Side-chain changes in a nanobody modelled against a PadR family regulator

The target was a PadR family transcriptional regulator from Eubacteriales, possibly a single domain of it: MIQVYYMMNGVTGMSLKHGLLGILNYGSMTGYDLNKVFEDSLSFFWKAQQSQIYRELASLERLGLISSELVVQDGRPNKKVYRITGEGRKELDSWLRSGLSDDLFIKRSGFLMKVFFSGELRPEETARMLRAYLARCEAELKAMEQIPAVIEAHRLPGDRPEKALCWRMTALYGLDYYRMQISWAKKAIAELEAGQ

The starting binder was a nanobody of this sequence: QVQLVESGGGLVQAGDSLRLACAASGINFSLQEVGWFRQAPGKEREYIARIGLSGDYAYYADSVKGRYTISRDNAKNTAYLQMNSLKPEDTANYYCAAVHILAFRKKGPSPVYWGQGTQVTVSS

Residues were numbered sequentially along each chain, not by an antibody scheme. The binder's CDR3 lay against a largely helical surface that included target Y26, V37, D40, H154 and W167. CDR1 and CDR2 met the stretch from target Y26 to V37, while framework and CDR2 residues reached the target loop from L156 to D159. All structures and binding outcomes were computed, and none was tested by experiment. Each design was built on, and compared with, the best one so far, called the working design.

Design 1 carried L31Y/A103P. In the binder, L31 of CDR1 had rested against target M29, D33 and V37, and the backbone of A103 in CDR3 had hydrogen-bonded to target H154. The pair likely made the binder much looser, and it could not be placed reliably on the target. Tyrosine adds bulk, and proline restricts the backbone and removes its amide hydrogen, so either could have been responsible.

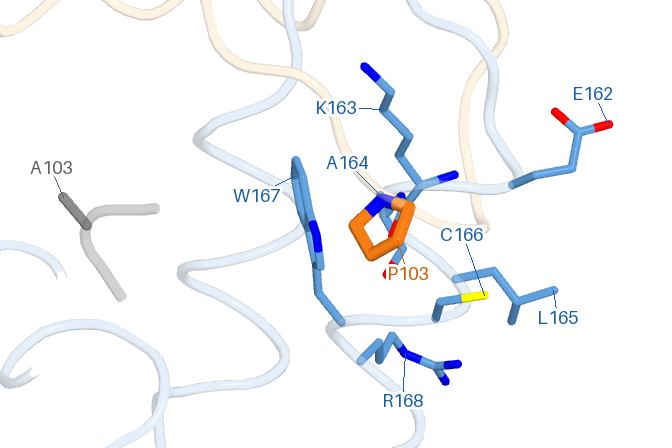
A103P is laid onto the earlier design's pose near target K163, A164 and W167, with the old side chain gray, the new one orange and target residues blue. Only one of the repeated predictions is pictured each time, with dashes for its possible hydrogen bonds; the discussion ignores those that don't recur across predictions.

Design 2 carried L102R, replacing a CDR3 leucine nestled among target Y26, V37, S41 and W167. Its predicted affinity came out far behind that of the working design, and no dependable binding position emerged. A long, charged side chain probably suited this mostly nonpolar pocket poorly.

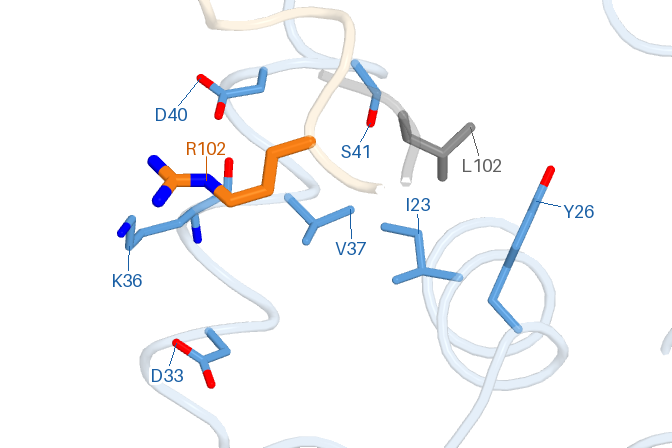
L102R is laid onto the earlier design's pose beside target I23, Y26, V37 and S41.

Design 3 combined A103L/S110R in CDR3. A103 had made the backbone hydrogen bond to target H154, which binder S110 only grazed. The variant was predicted to bind less tightly, and its placement was uncertain. Both side chains grew and may have crowded H154, but their effects could not be separated.

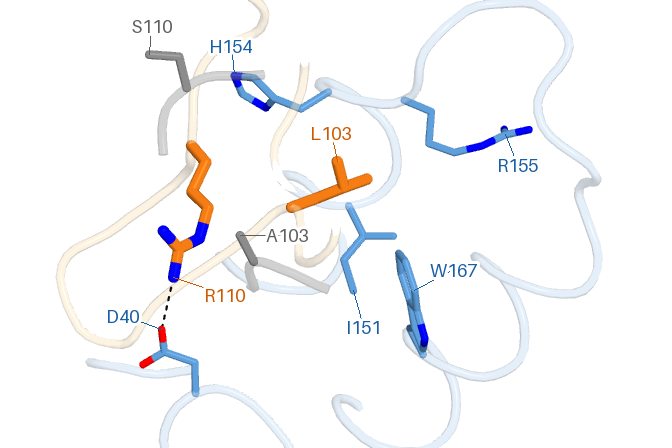
A103L and S110R are shown with target D40, I151, H154, R155 and W167.

Design 4 combined V99M/S110L, also in CDR3. V99 had lain against target H154 and L156, and S110 had brushed H154. In the model, the pair hurt binding severely and left the complex poorly defined. Both replacements were nonpolar, which suggested that adding hydrophobic bulk here was not enough, though neither could be blamed alone.

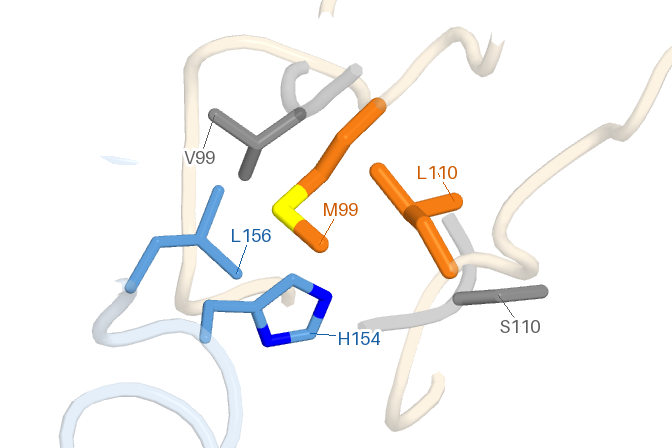
V99M and S110L are shown with target H154 and L156.

Design 5 carried P111Y, at a CDR3 proline that had no persistent contact with the target. The binder's predicted hold loosened sharply, with no reliable arrangement of the two chains. Lost contacts could not explain this, although the large ring may have lacked room or disturbed the loop.

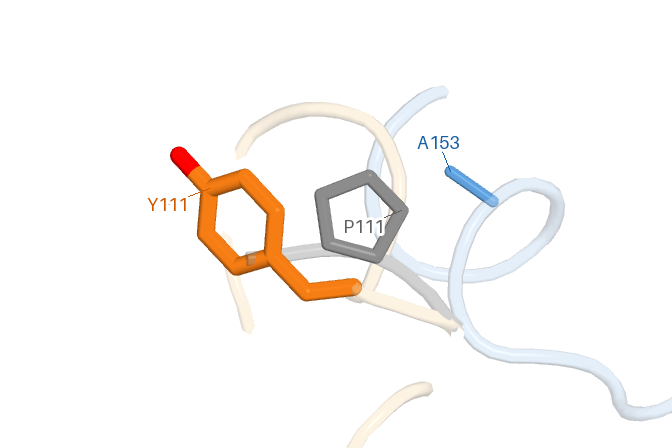
P111Y is laid onto the earlier design's pose next to target A153.

Design 6 combined L53F/L102D. L53 of CDR2 had leaned on target Y26 and G27, and L102 had filled the pocket lined by target Y26, V37, S41 and W167. The variant showed greatly reduced binding in the prediction and no settled position. Burying an aspartate would be costly, but the larger residue at binder position 53 may also have contributed.

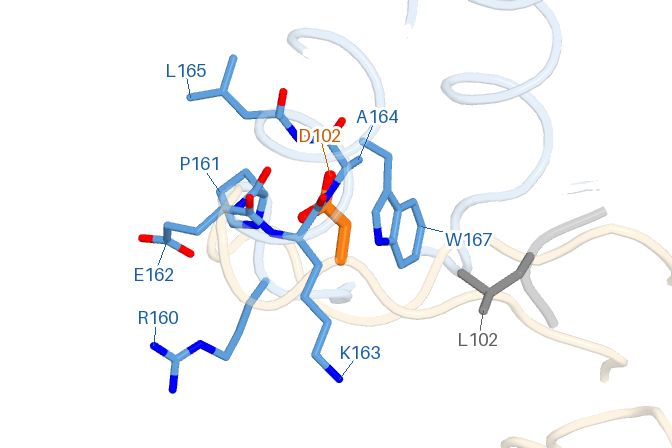
L102D is laid onto the earlier design's pose near target K163, A164, L165 and W167.

Design 7 carried L102H, at the same leucine between target Y26, V37, S41 and W167. The change likely made the binder far looser, and its contacts could not be assigned with confidence. Although usually uncharged, histidine is flat and polar, and presumably could not reproduce the leucine's fit.

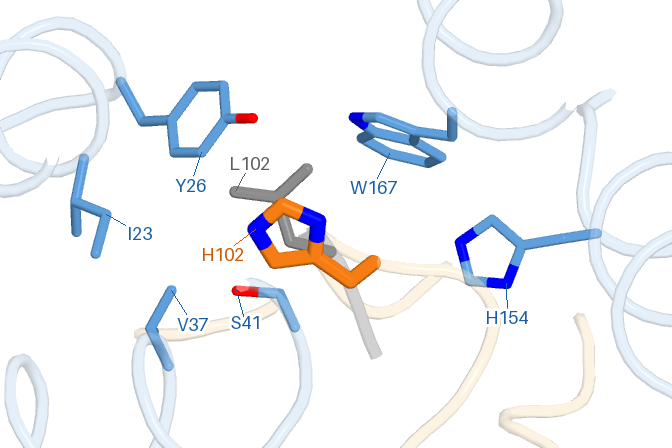
L102H is shown with target I23, Y26, V37, S41, H154 and W167.

Design 8 put proline in that pocket, as L102P. Its computed affinity fell far behind, again without a trustworthy placement. Proline is nonpolar but short, and it constrains the backbone. Together, the variants at this position suggested that the pocket required leucine's reach and shape as well as its hydrophobicity.

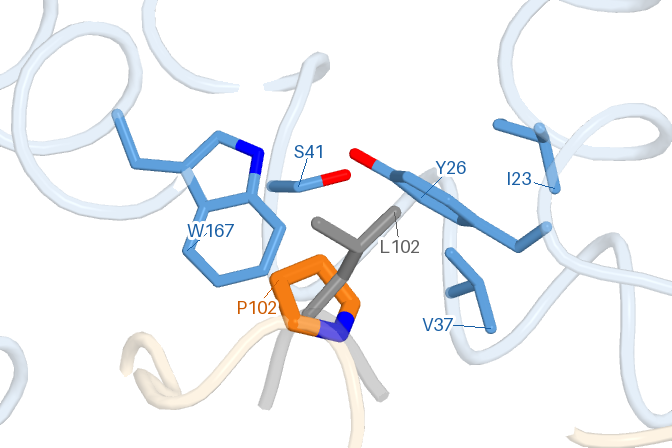
L102P is shown with target I23, Y26, V37, S41 and W167.

Design 9 carried E33G, removing a CDR1 side chain that had made only marginal contact with target Y26. The variant was predicted to bind far less tightly, and the complex was ill defined. So faint a contact did not account for the loss; glycine may instead have made the binder too flexible locally.

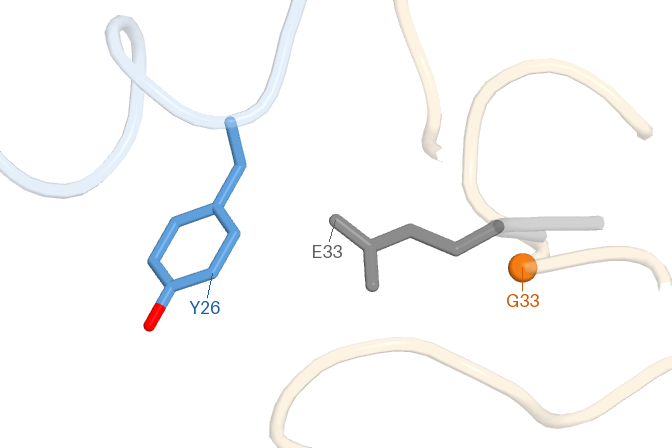
E33G is shown with target Y26.

Design 10 carried I101D, at a CDR3 isoleucine that had sat against target Y26 and V37. The change hurt predicted binding badly, and no clear binding mode remained. Aspartate probably gave up hydrophobic contact while forcing a charge against a surface with little to compensate it.

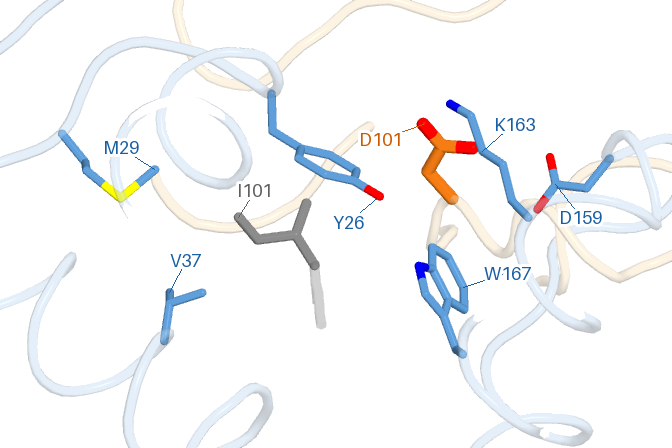
I101D is laid onto the earlier design's pose with target Y26, M29, V37 and W167.

Design 11 carried L31W, at the CDR1 leucine touching target M29, D33 and V37. The modelled hold on the target loosened greatly, and the binder's position became uncertain. Tryptophan was probably too large for the space against this helix.

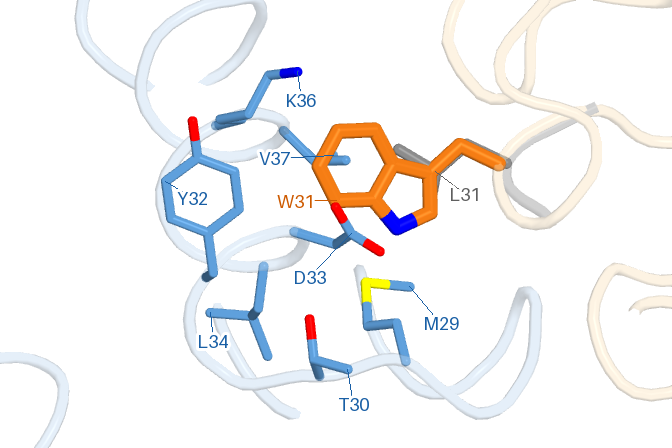
L31W is laid onto the earlier design's pose beside target M29, D33, K36 and V37.

Design 12 carried H100E, at a CDR3 histidine that had only skimmed target V37 and H154. The variant showed improved predicted binding and became the working design. E100 formed a salt bridge with target K36, though it also lay near the like-charged target D40, and binder K106 now sat close to K36. The new ion pair apparently outweighed these repulsions, at a position with little contact to lose.

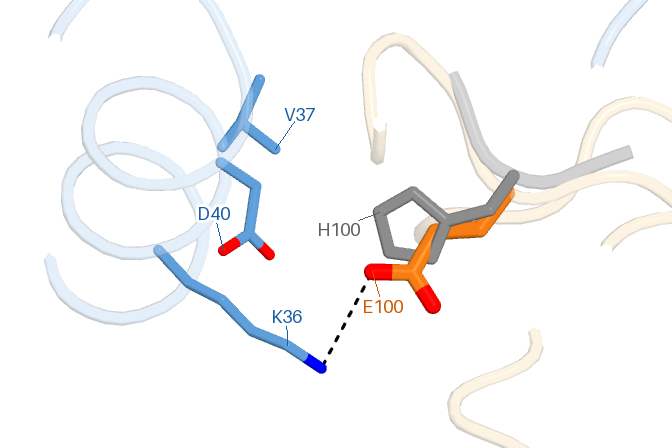
H100E is shown with target K36, V37 and D40.

Design 13 added L53R to the H100E background, replacing the CDR2 leucine that lay on target Y26 and G27. This likely made the binder much looser, and it could not be positioned with confidence. Arginine, like the phenylalanine in design 6, is larger than leucine, so the site may have favored a compact nonpolar residue.

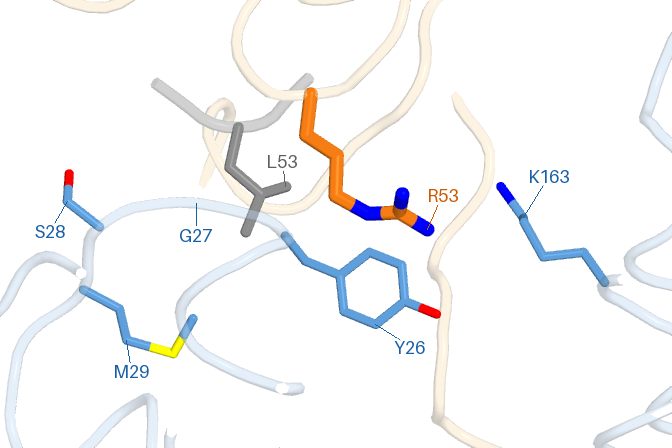
L53R is shown with target Y26, G27, S28, M29 and K163.

Design 14 carried A103K, at the alanine whose backbone bonded to target H154. Its predicted affinity came out behind that of the working design. The backbone bond survived, and binder D56 gained a salt bridge with target R89. However, binder E100 lost its bridge to target K36, binder K106 moved away from K36, and binder P111 lost a contact it had acquired with H154. The longer side chain probably shifted CDR3, consistent with the poorer predictions for both earlier designs that replaced this alanine.

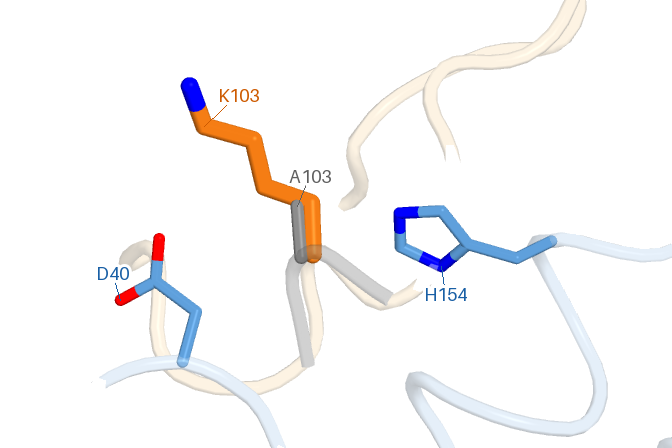
A103K is shown with target D40 and H154.

Design 15 carried S30K, at a CDR1 serine that hydrogen-bonded to target D33 in the working design. The variant was predicted to bind far less tightly and had no dependable placement. Although lysine complements aspartate in charge, it was probably too long to replace this short-range bond.

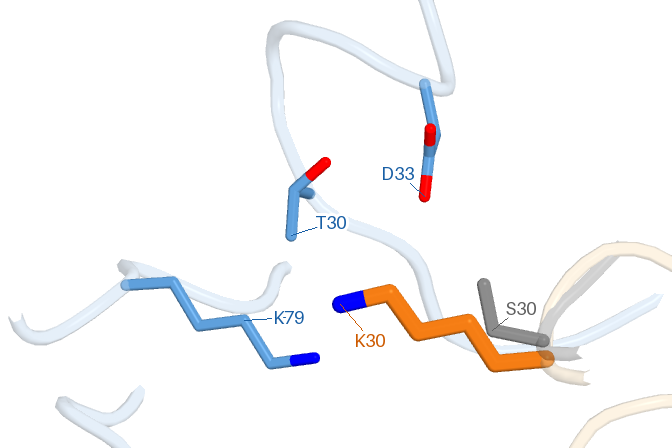
S30K is laid onto the earlier design's pose near target T30, D33 and K79.

Design 16 carried L31F, again at the leucine against target M29, D33 and V37. The change severely hurt computed binding and left the interface undetermined. Every aromatic residue tried here had now accompanied a large loss, suggesting that the site accommodated a branched aliphatic side chain better than a rigid ring.

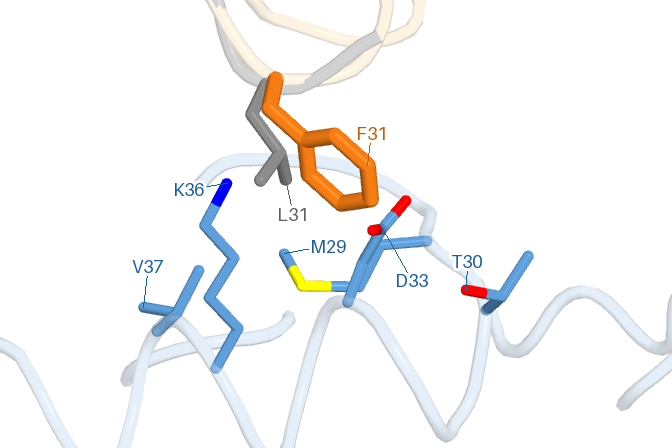
L31F is laid onto the earlier design's pose beside target M29, D33, K36 and V37.

Design 17 carried Y57V in CDR2. Y57 had touched and hydrogen-bonded to target R89 in the starting complex, but had no lasting target contact in the working design. The predicted hold tightened, and H100E/Y57V became the working design. V57 made no lasting contact either, while binder R105 in CDR3 gained a hydrogen bond to the backbone of target E39. The benefit was presumably indirect, since the contacts at position 57 did not explain it.

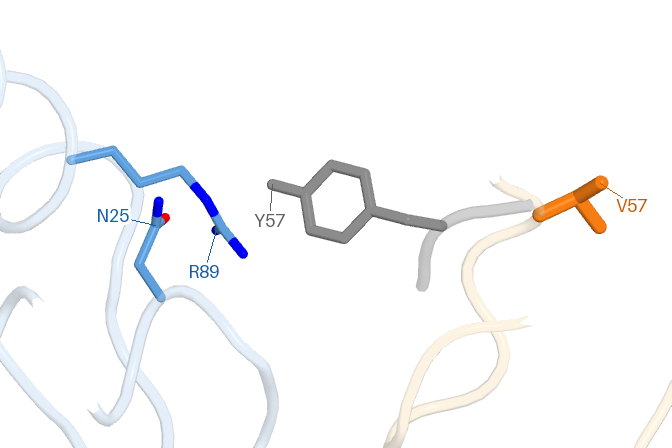
Y57V is shown with target N25 and R89.

Design 18 combined S54D/P111G. S54 of CDR2 had hydrogen-bonded to the side chain and backbone of target S28, and P111 had by then settled against target A153 and H154. The variant showed improved binding in the prediction, and both changes were kept. D54 preserved the bonds to S28, lay against target G27 and S28, and added a salt bridge with target R83. G111 made a backbone hydrogen bond to H154. In the binder's framework, F37 regained contact with target L156, and Y47 bonded to target D159. Binder R105 lost its bond to target E39 and approached the like-charged target K47. The new ion pair and a smaller, more flexible residue at position 111 could each have helped, but neither was tested alone.

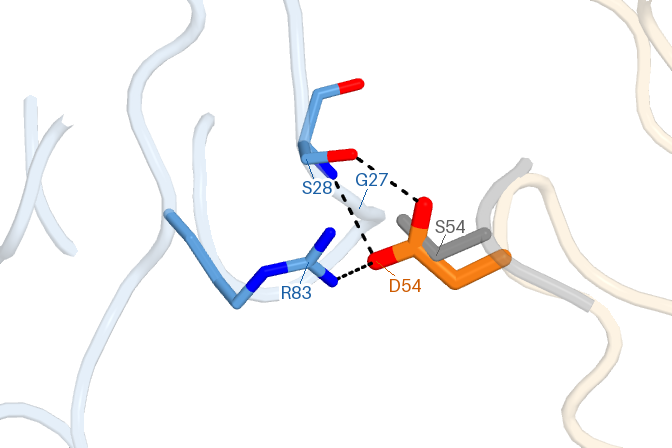
S54D is shown with target G27, S28 and R83.

The best design overall was S54D/Y57V/H100E/P111G, which had a confidently modelled interface and was predicted to bind far better than the starting nanobody: QVQLVESGGGLVQAGDSLRLACAASGINFSLQEVGWFRQAPGKEREYIARIGLDGDVAYYADSVKGRYTISRDNAKNTAYLQMNSLKPEDTANYYCAAVEILAFRKKGPSGVYWGQGTQVTVSS

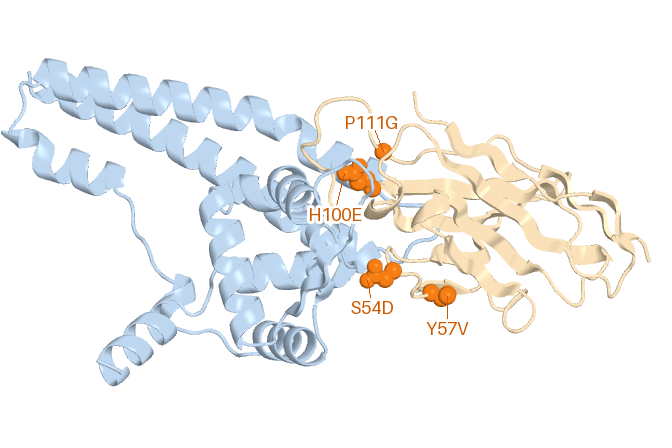
The whole final complex is shown with the target pale blue, the binder pale orange and the side chains that differ from the start as orange spheres.

The predictions favored a binder that kept its close-fitting nonpolar contacts. CDR3 carried much of the interface, with I101 and L102 against target Y26 and V37, L102 and F104 against target W167, and V99 and V112 against target H154 and L156. Binder F104 and R105, neither of them varied, made backbone hydrogen bonds with target D40. Leucine was preferred at binder position 31, facing target M29, D33 and V37, and at position 53, beside target G27. The binder's F37, Y47, R50 and W114, also untested, held the target loop from L156 to D159.

Around this core, the predictions favored acidic side chains within reach of the target's basic residues: glutamate at binder position 100 for K36 and aspartate at 54 for R83. They also favored small residues whose backbones could bond to target H154, namely alanine at 103 and glycine at 111, although the evidence for G111 and D54 came only from the pair. Valine was preferred to tyrosine at 57 for reasons that remained unclear. The changes to avoid were aromatic rings at binder positions 31 and 111, charge at 101, charged, polar or proline residues at 102, larger side chains at 30, 53 and 103, and glycine at 33.